Nanobody replacements at the surface of ClpS

The surface that the binder covers consists of a short loop and the neighbouring helical faces of the target, the ATP-dependent Clp protease adaptor ClpS from an Armatimonadota bacterium. The binder is a nanobody (VHH). The structures and binding effects described here are computed, so they are presumably sensible estimates, but none has been measured.

Target sequence: MSVAEMRTGTATDERQDTGTDAGLTLPRKVVLHNCSCHTFQQVIVALVKSLNMSTDQAEQLAWMVHLTGAAVVYEGDVERCELIASQIEAWAGPGSTGLPLKVTVEE

Starting nanobody: QVQLVESGGGLVQAGGSLRLSCAASGSTSTIIGTGWYRQAPGKERELVAAIQSRGGRTYYADSVKGRFTISRDNAKNTVYLQMNSLKPEDTAVYYCAAYTLTATEPYWGQGTQVTVSS

Predicted complex (target, then binder):
């Protein structure tokens, strides 16, 4: 292996040849799902705290989740989506059944 | 607590119109949204229309879009369902439901019968 060729491919310009970019090439969606297990207030608090959205925005999203079964509440890279989903579950806490609020990270 | 009273149902010829009313009393300031549901014999209860208390955002089932209009009179704490161009398949018991901030289940009215004859 020639030393010159290895040097040019190391840090500045070489990407993984796997067809995968570890950065932001595949956006993900945080999807909040309806349940009868949490109050609107619990859902609103979880959205405000996890996404720093206004109370009005959070109420509108909670209403849409109720009416349509699910709504996208955030879209971005996978690591950010996983963090936000975890934060939503944590802030909402267990529902009336003892189960967490259903939040998924989807393509 | 919230109490709901529906009114305005009845018998109507196909192509006709009815206006349903849902009057709320009690802790009405806690209501964040109101929906109209219907249940025909042998079928499951289905959402027909809904209105958010703040901002007035509305939702309609596809089967009623363009024919039904939901609205709210804030002074009377009453939500209306204007039903135009009625069809026999609109025959059902119509229920209103009020969703509150702190409850996991809505409050239901007793229902009002709508019968559309051909």
């Amino acid at each position: 292996m020639s030393v010159a060729e290895m040097r040019t491919g190391t840090a500045t310009d070489e990407r993984q040849d796997t067809g995968t970019d570890a950065g932001l090439t595949l956006p993900r969606k945080v999807v909040l799902h309806n349940c009868s297990c949490h109050t609107f207030q619990q859902v609103i608090v979880a959205l405000v705290k996890s996404l720093n959205m206004s109370t009005d925005q959070a109420e509108q999203l909670a209403w849409m989740v109720h009416l349509t079964g699910a709504a996208v509440v955030y879209e971005g890279d996978v690591e950010r989506c996983e963090l936000i989903a975890s934060q939503i579950e944590a802030w909402a806490g267990p529902g009336s059944t003892g189960l967490p609020l259903k939040v998924t990270v989807e393509e | 607590q919230v109490q709901l009273v529906e009114s305005g149902g009845g018998l109507v010829q196909a192509g006709g119109s009815l206006r349903l009313s849902c009057a709320a009393s009690g802790s009405t300031s806690t209501i964040i949204g109101t929906g109209w549901y219907r249940q025909a014999p042998g079928k499951e209860r289905e959402l027909v229309a809904a209105i958010q208390s703040r901002g007035g955002r509305t939702y309609y089932a596809d089967s009623v879009k363009g024919r039904f209009t939901i609205s709210r009179d804030n002074a009377k704490n009453t939500v209306y369902l204007q039903m135009n161009s009625l069809k026999p398949e609109d025959t059902a018991v119509y229920y209103c439901a009020a969703y509150t901030l702190t409850a996991t289940e809505p409050y239901w009215g007793q229902g009002t019968q709508v019968t559309v004859s051909s």

Residues are numbered sequentially along each chain, not by an antibody scheme. In the starting model, the nanobody's CDR3 lies along the target's loop and the beginning of a helix. Thr104 rests against target His38 and Thr39, while Leu101 contacts target Phe40 and Gln41 and forms backbone-to-backbone hydrogen bonds with them. Tyr99 meets target Phe40, Trp63 and His66, hydrogen bonding to the last, and Ile32 of CDR1 also touches Phe40. CDR2 covers another helical stretch, with Arg54 in a salt bridge to target Asp56, Gln52 against Trp63, and Ala50 and Tyr59 against Leu67.

Each trial makes replacements in the nanobody and is compared with the reference, the best design up to that point. The starting design is the first reference.

Trial 1. Replacing Tyr59 to Trp in CDR2 and Thr104 to Ile in CDR3 is expected to enhance affinity. Trp59 keeps the contact with target Leu67 and offers it a larger ring. Ile104 stays against target His38 and Thr39 and extends to Cys37, while the nanobody's Arg57 comes to rest on target Gln60. More nonpolar surface may be buried at both replaced positions, although their contributions cannot be separated. Both replacements enter the reference.

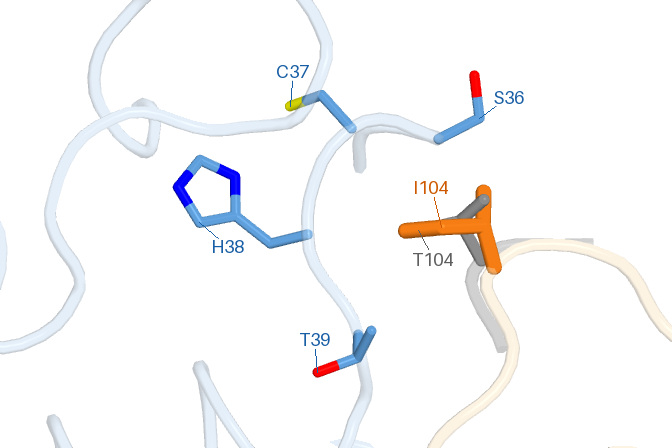
Thr104 to Ile beside target Ser36, Cys37, His38 and Thr39, with the old side chain in gray, the new one in orange and the target's residues in blue. Here and below, any dashes link polar atoms that lie close in one sampled model; the discussion ignores those that don't recur across predictions.

Trial 2. With Leu101 to Phe and Ile104 to Ser, both in CDR3, the nanobody is predicted to bind worse. Phe101 keeps its hold on target Gln41 and reaches Ile44, but loses both the side-chain contact and the backbone hydrogen bond with Phe40. Ser104 hydrogen bonds to the backbone of target Ser36 but no longer covers Cys37, and the nanobody's Ala50 leaves Leu67. A hydrogen bond at an exposed loop competes with water and may be a poor exchange for nonpolar contact, though either replacement could be responsible. The reference stands.

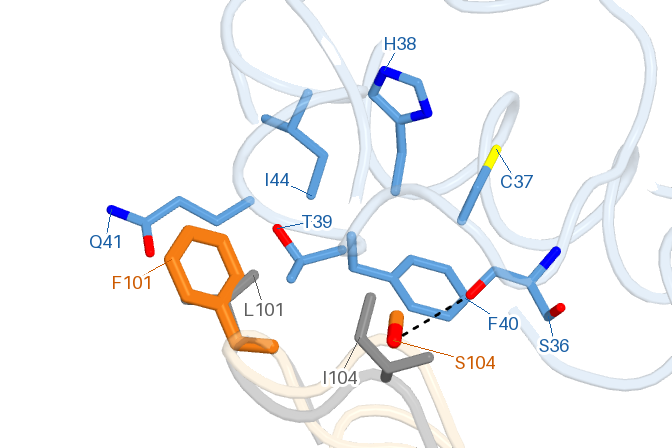
Leu101 to Phe and Ile104 to Ser, shown with target Ser36 through Gln41 and Ile44.

Trial 3. Gly33 to Asp in CDR1, together with Gly55 to Leu in CDR2, gives a design predicted to bind better. Gly33 only grazed target Trp63, whereas Asp33 lies against it and hydrogen bonds to both Trp63 and His66, whose ring NH groups suit a carboxylate. Leu55 lightly brushes target Asp56 and Gln60, where the glycine had no stable contact. Around them, Gln52 gains a hydrogen bond to target Gln60, Arg57 meets Trp63 and Ile104 reaches Ser96. Tyr99 gives up its contact with Trp63 and its hydrogen bond to His66, and Ala50 leaves Leu67. Asp33 offers the more evident explanation, but it is not tested alone. The pair is carried forward.

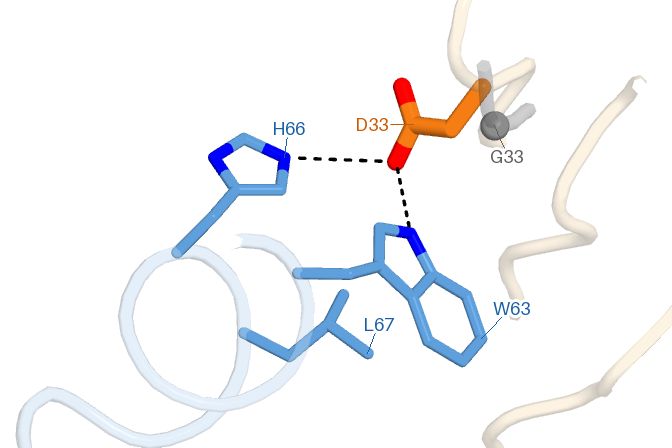
Gly33 to Asp near target Trp63, His66 and Leu67.

Trial 4. Thr58 to Pro in CDR2 and Leu101 to Trp in CDR3 are together expected to reduce affinity. Position 58 has only a marginal contact with target Trp63 before and after. Trp101 lies against target Ile44 and Glu59 instead of Phe40 and Gln41, and keeps its backbone hydrogen bond only to Gln41. The lost bond to Phe40 may matter, as may proline's restriction of the CDR2 backbone. Neither replacement is kept.

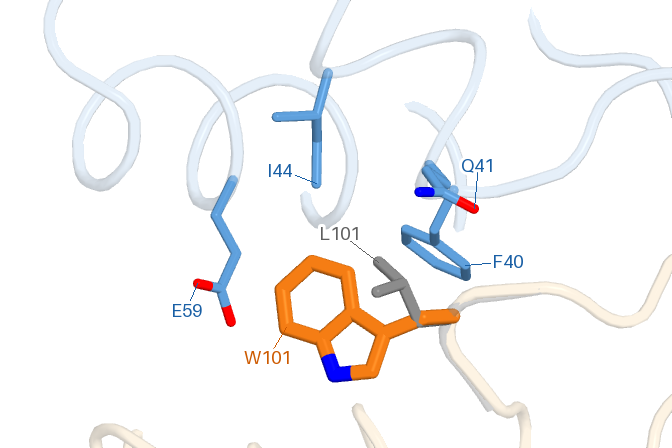
Leu101 to Trp among target Phe40, Gln41, Ile44 and Glu59.

Trial 5. The variant carrying Asp33 to Glu and Leu101 to Ile is predicted to bind far worse. Glu33 makes the same hydrogen bonds to target Trp63 and His66, and Ile101 preserves the backbone bonds and side-chain contacts with Phe40 and Gln41. The contacts therefore do not explain the result. A longer acid or a branch next to the backbone might strain the fit, but that is conjecture. The reference retains Asp33 and Leu101.

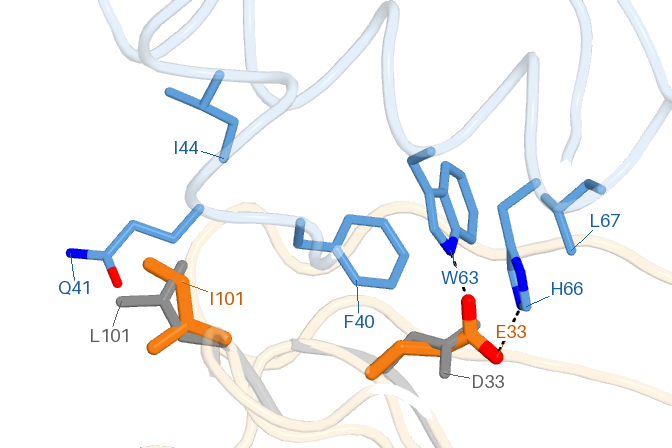
Leu101 to Ile and Asp33 to Glu, with target Phe40, Gln41, Ile44, Trp63, His66 and Leu67.

Trial 6. Two CDR2 replacements, Ile51 to Gln and Arg54 to Tyr, are expected to reduce affinity. Position 51 remains at the fringe of target Trp63. In the reference, Arg54 forms salt bridges with target Asp56 and Glu59, which the uncharged Tyr54 merely skims. A new hydrogen bond from Arg57 to target Gln60 evidently does not compensate. Lost charge pairing is the likeliest cause, though a polar residue at 51 could also unsettle the nanobody's fold. Both are discarded.

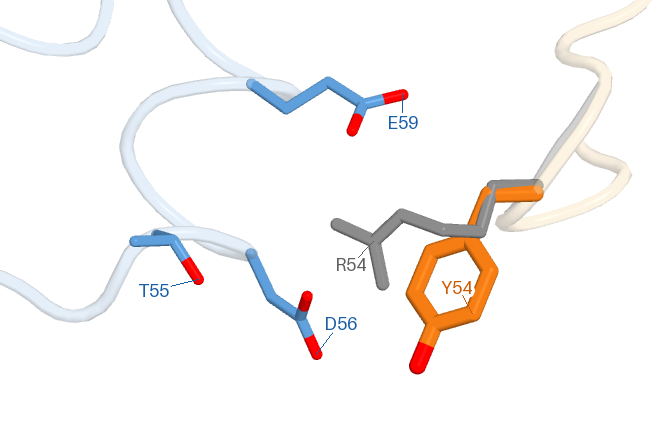
Arg54 to Tyr opposite target Thr55, Asp56 and Glu59.

Trial 7. Ala103 to Pro, alone in CDR3, yields a nanobody predicted to bind worse. Neither residue makes more than a glancing contact with target Thr39, but the neighbouring Ile104 loses its contact with target His38. Proline restricts backbone angles, so it plausibly shifts the part of CDR3 that positions Ile104. Ala103 stays.

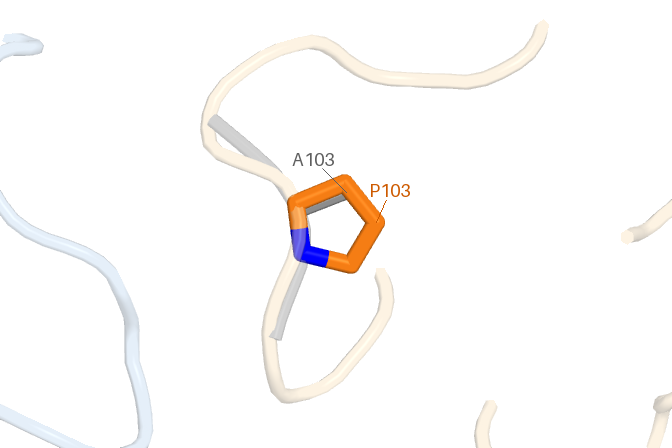
Ala103 to Pro, with no target residue near enough to be drawn.

Trial 8. The single replacement Arg57 to Val in CDR2 is expected to reduce affinity. The long arginine side chain lies across target Gln60 and Trp63, while valine reaches only Trp63. This suggests that the position needs the length to span both residues, which are about one helical turn apart. The positive charge may also suit a helix that carries acidic residues. The reference is unchanged.

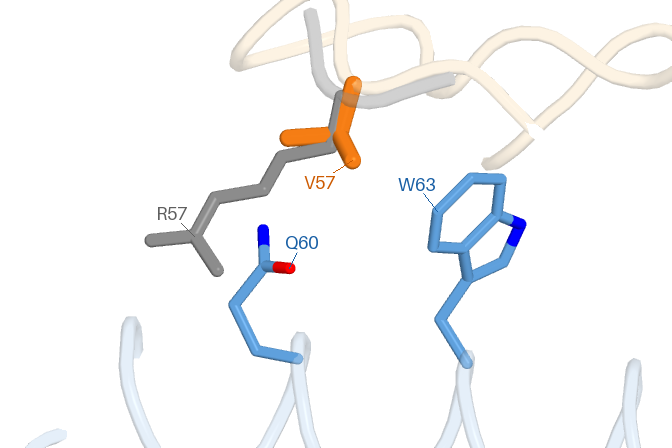
Arg57 to Val beside target Gln60 and Trp63.

Trial 9. Leu55 to His in CDR2 with Thr100 to Met in CDR3 leaves predicted affinity about the same. His55 hydrogen bonds to target Asp56, which leucine only brushed, and Met100 is as peripheral to target Phe40 as the threonine was. Elsewhere, Arg57 gains a hydrogen bond to target Gln60 and Thr102 meets Gln41, while Ile104 leaves Ser96. The added polar contacts may be too exposed to yield a net gain, or the replacements may offset each other. Neither is adopted.

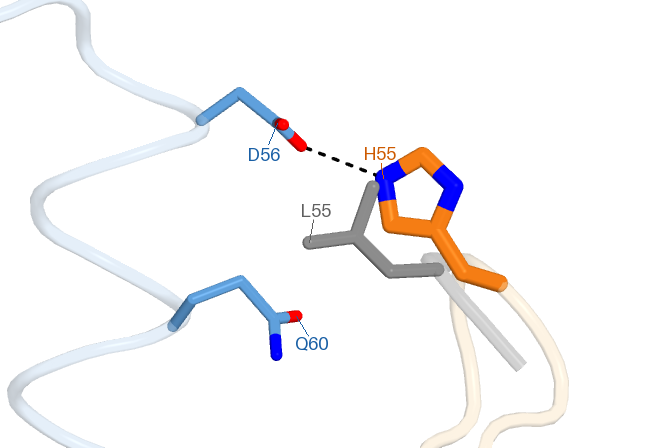
Leu55 to His next to target Asp56 and Gln60.

Trial 10. Leu101 to Phe, now made alone, is predicted to bind about as well as the reference. The ring lies against target Ile44 and Glu59 instead of Phe40 and Gln41, but the backbone hydrogen bonds to both Phe40 and Gln41 survive. The nanobody's Leu55 also settles against target Gln60. One set of side-chain contacts can apparently stand in for another while the backbone pairing holds. This points toward Ser104 as the liability in trial 2, although the reference has changed since then. Leu101 remains.

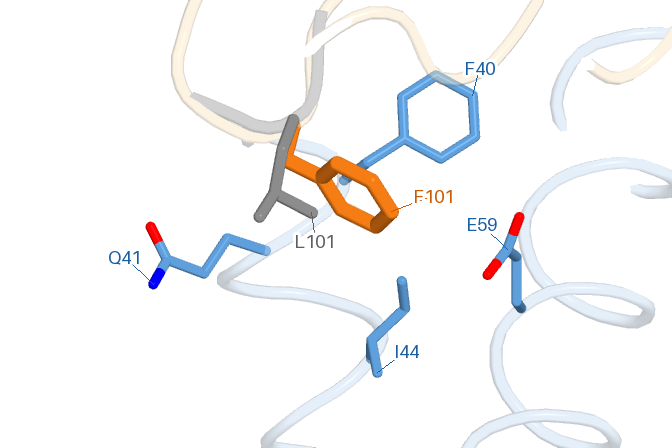
Leu101 to Phe, shown with target Phe40, Gln41, Ile44 and Glu59.

Trial 11. Combining Gln52 to Phe in CDR2 with Leu101 to Gln in CDR3 is expected to reduce affinity sharply. The variant cannot be placed reliably on the target, so its contacts are unknown. In the reference, Gln52 hydrogen bonds to target Gln60 and rests on Trp63, and Leu101 lies against Phe40 and Gln41. A rigid ring may crowd the first site, and a polar amide may suit the second poorly. Both replacements are dropped.

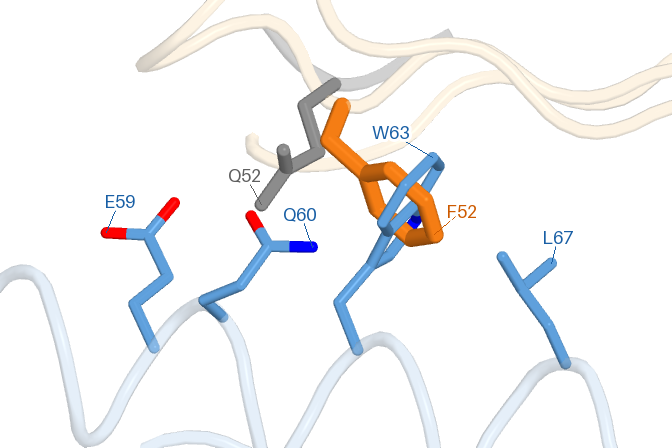
Gln52 to Phe, with the variant laid onto the earlier design's pose near target Glu59, Gln60, Trp63 and Leu67.

Trial 12. With Asp33 to Gly and Ile104 to Pro, the design is predicted to bind far worse. Gly33 cannot make the side-chain hydrogen bonds to target Trp63 and His66, and Pro104 only skims the loop from Ser36 to Thr39, where isoleucine sat closely. Gln52 also loses its hydrogen bond to target Gln60, and Arg57 leaves Trp63. Although Tyr99 returns to Trp63 and Leu55 meets Gln60, two separate parts of the interface loosen at once, which probably explains the size of the loss. The reference holds.

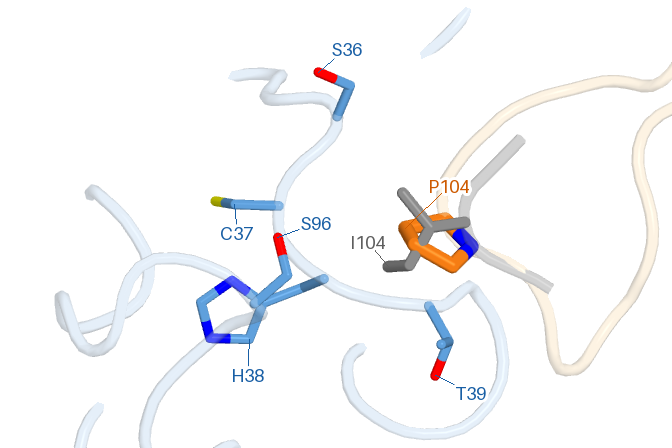
Ile104 to Pro by target Ser36, Cys37, His38, Thr39 and Ser96.

Trial 13. Gln52 to Ile in CDR2 and Thr102 to Gln in CDR3 are expected to reduce affinity greatly. No dependable bound arrangement emerges from which to read new contacts. Thr102 had only a slight contact with target Thr39 and Gln41, whereas Gln52 engaged Gln60 and Trp63 directly. Since trial 11 also altered position 52, a ring or a branched side chain may fit badly there, but neither trial isolates this. The variant is set aside.

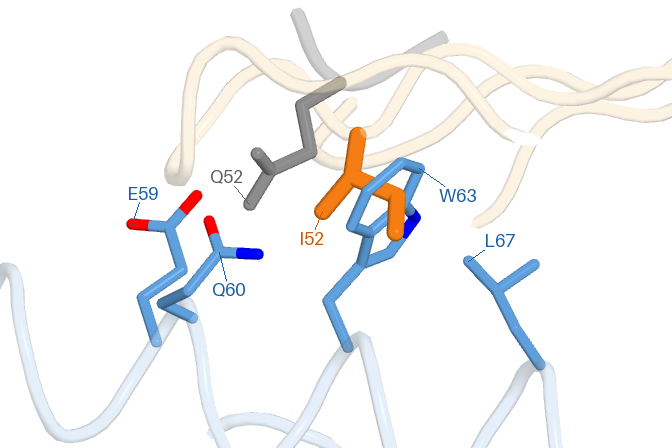
Gln52 to Ile, with the variant superposed on the earlier design's pose beside target Glu59, Gln60, Trp63 and Leu67.

Trial 14. The nanobody with Thr34 to Ile in CDR1 and Thr102 to Asn in CDR3 is predicted to bind better. Asn102 rests against target Gln41, which threonine only grazed, while Ile104 loses its contact with target Ser96. Position 34 has no persistent target contact with either residue, so any benefit from isoleucine is presumably indirect, perhaps through support of the binding loops. These small contact changes do not clearly account for the gain. Both replacements join the reference.

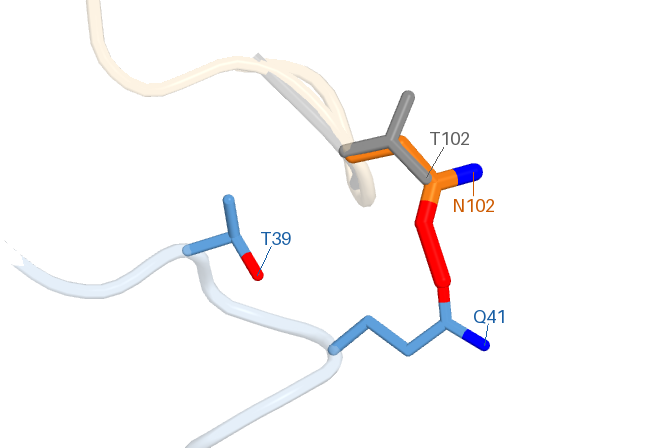
Thr102 to Asn near target Thr39 and Gln41.

Trial 15. Gln52 to Met, made alone in CDR2, is expected to enhance affinity. Methionine gives up the hydrogen bond to target Gln60 but lies along Glu59, Gln60 and Trp63. Arg57 now hydrogen bonds to Gln60, and Asn102 loses its contact with target Gln41. Methionine is unbranched and flexible like glutamine, but less polar, so it can plausibly follow the helix surface where phenylalanine and isoleucine may not. Met52 becomes part of the reference.

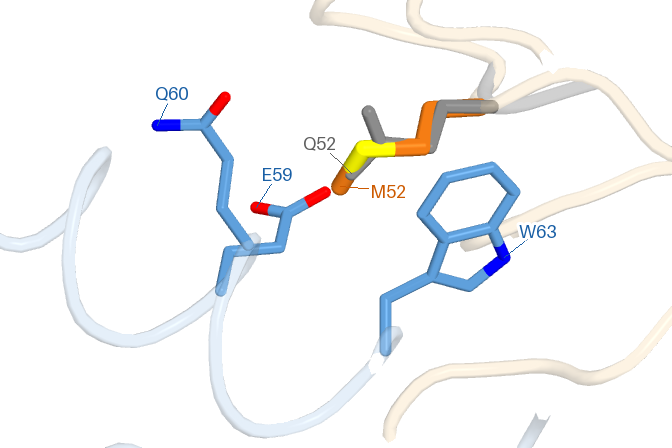
Gln52 to Met against target Glu59, Gln60 and Trp63.

Trial 16. Tyr99 to Lys and Leu101 to Gly, both in CDR3, give a variant predicted to bind worse. Lys99 keeps the contacts with target Phe40 and His66 and adds a hydrogen bond to His66. Gly101 loses the side-chain contacts with target Phe40 and Gln41, as well as the backbone bond to Phe40. An emptied site and a more flexible loop are a likely explanation, although the loss of the tyrosine ring may contribute. The reference is kept.

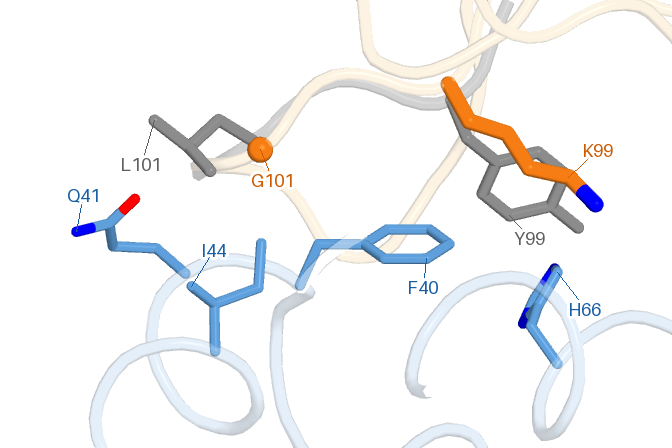
Leu101 to Gly and Tyr99 to Lys, with target Phe40, Gln41, Ile44 and His66.

The best design overall is that of trial 15. It carries Gly33 to Asp, Thr34 to Ile, Gln52 to Met, Gly55 to Leu, Tyr59 to Trp, Thr102 to Asn and Thr104 to Ile. It is predicted to bind far better than the starting nanobody, and its interface is modelled with confidence.

Final nanobody: QVQLVESGGGLVQAGGSLRLSCAASGSTSTIIDIGWYRQAPGKERELVAAIMSRLGRTWYADSVKGRFTISRDNAKNTVYLQMNSLKPEDTAVYYCAAYTLNAIEPYWGQGTQVTVSS

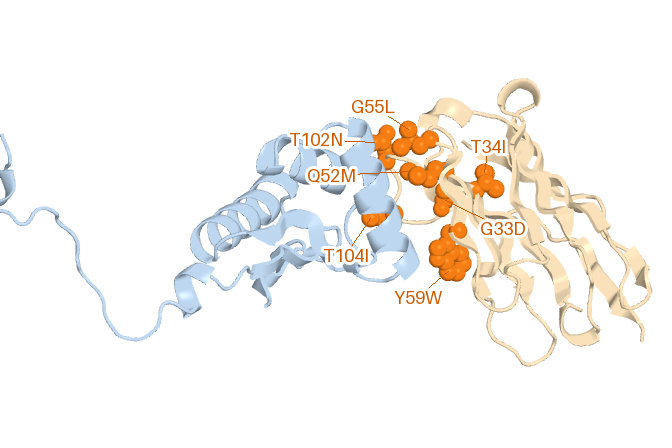
The whole final complex, with the target in pale blue, the binder in pale orange and the side chains that differ from the start as orange spheres.

The predictions favor a binder that surrounds target Trp63 while holding the segment from Cys37 to Gln41. Around Trp63, they favor a short acid at nanobody position 33 to hydrogen bond to the ring, a flexible and largely nonpolar chain at 52, a long arginine at 57 that also reaches Gln60, and an aromatic residue at 59 that covers Leu67. Target Asp56 and Glu59 are matched by a positive charge at 54, with Leu55 lying alongside. At target Phe40, Ile32 and Tyr99 supply nonpolar contact, and position 101 pairs its backbone with Phe40 and Gln41, carrying leucine or, about equally, phenylalanine. The target's loop is best served by a nonpolar side chain such as isoleucine at 104.

The clearest things to avoid are proline at 103 and a short side chain at 57, each unfavorable by itself in the predictions. Evidence from paired replacements also argues, less firmly, against removing the charge at 54, lengthening or removing the acid at 33, placing a ring or branched residue at 52, using serine or proline at 104, and disturbing the backbone pairing at 101.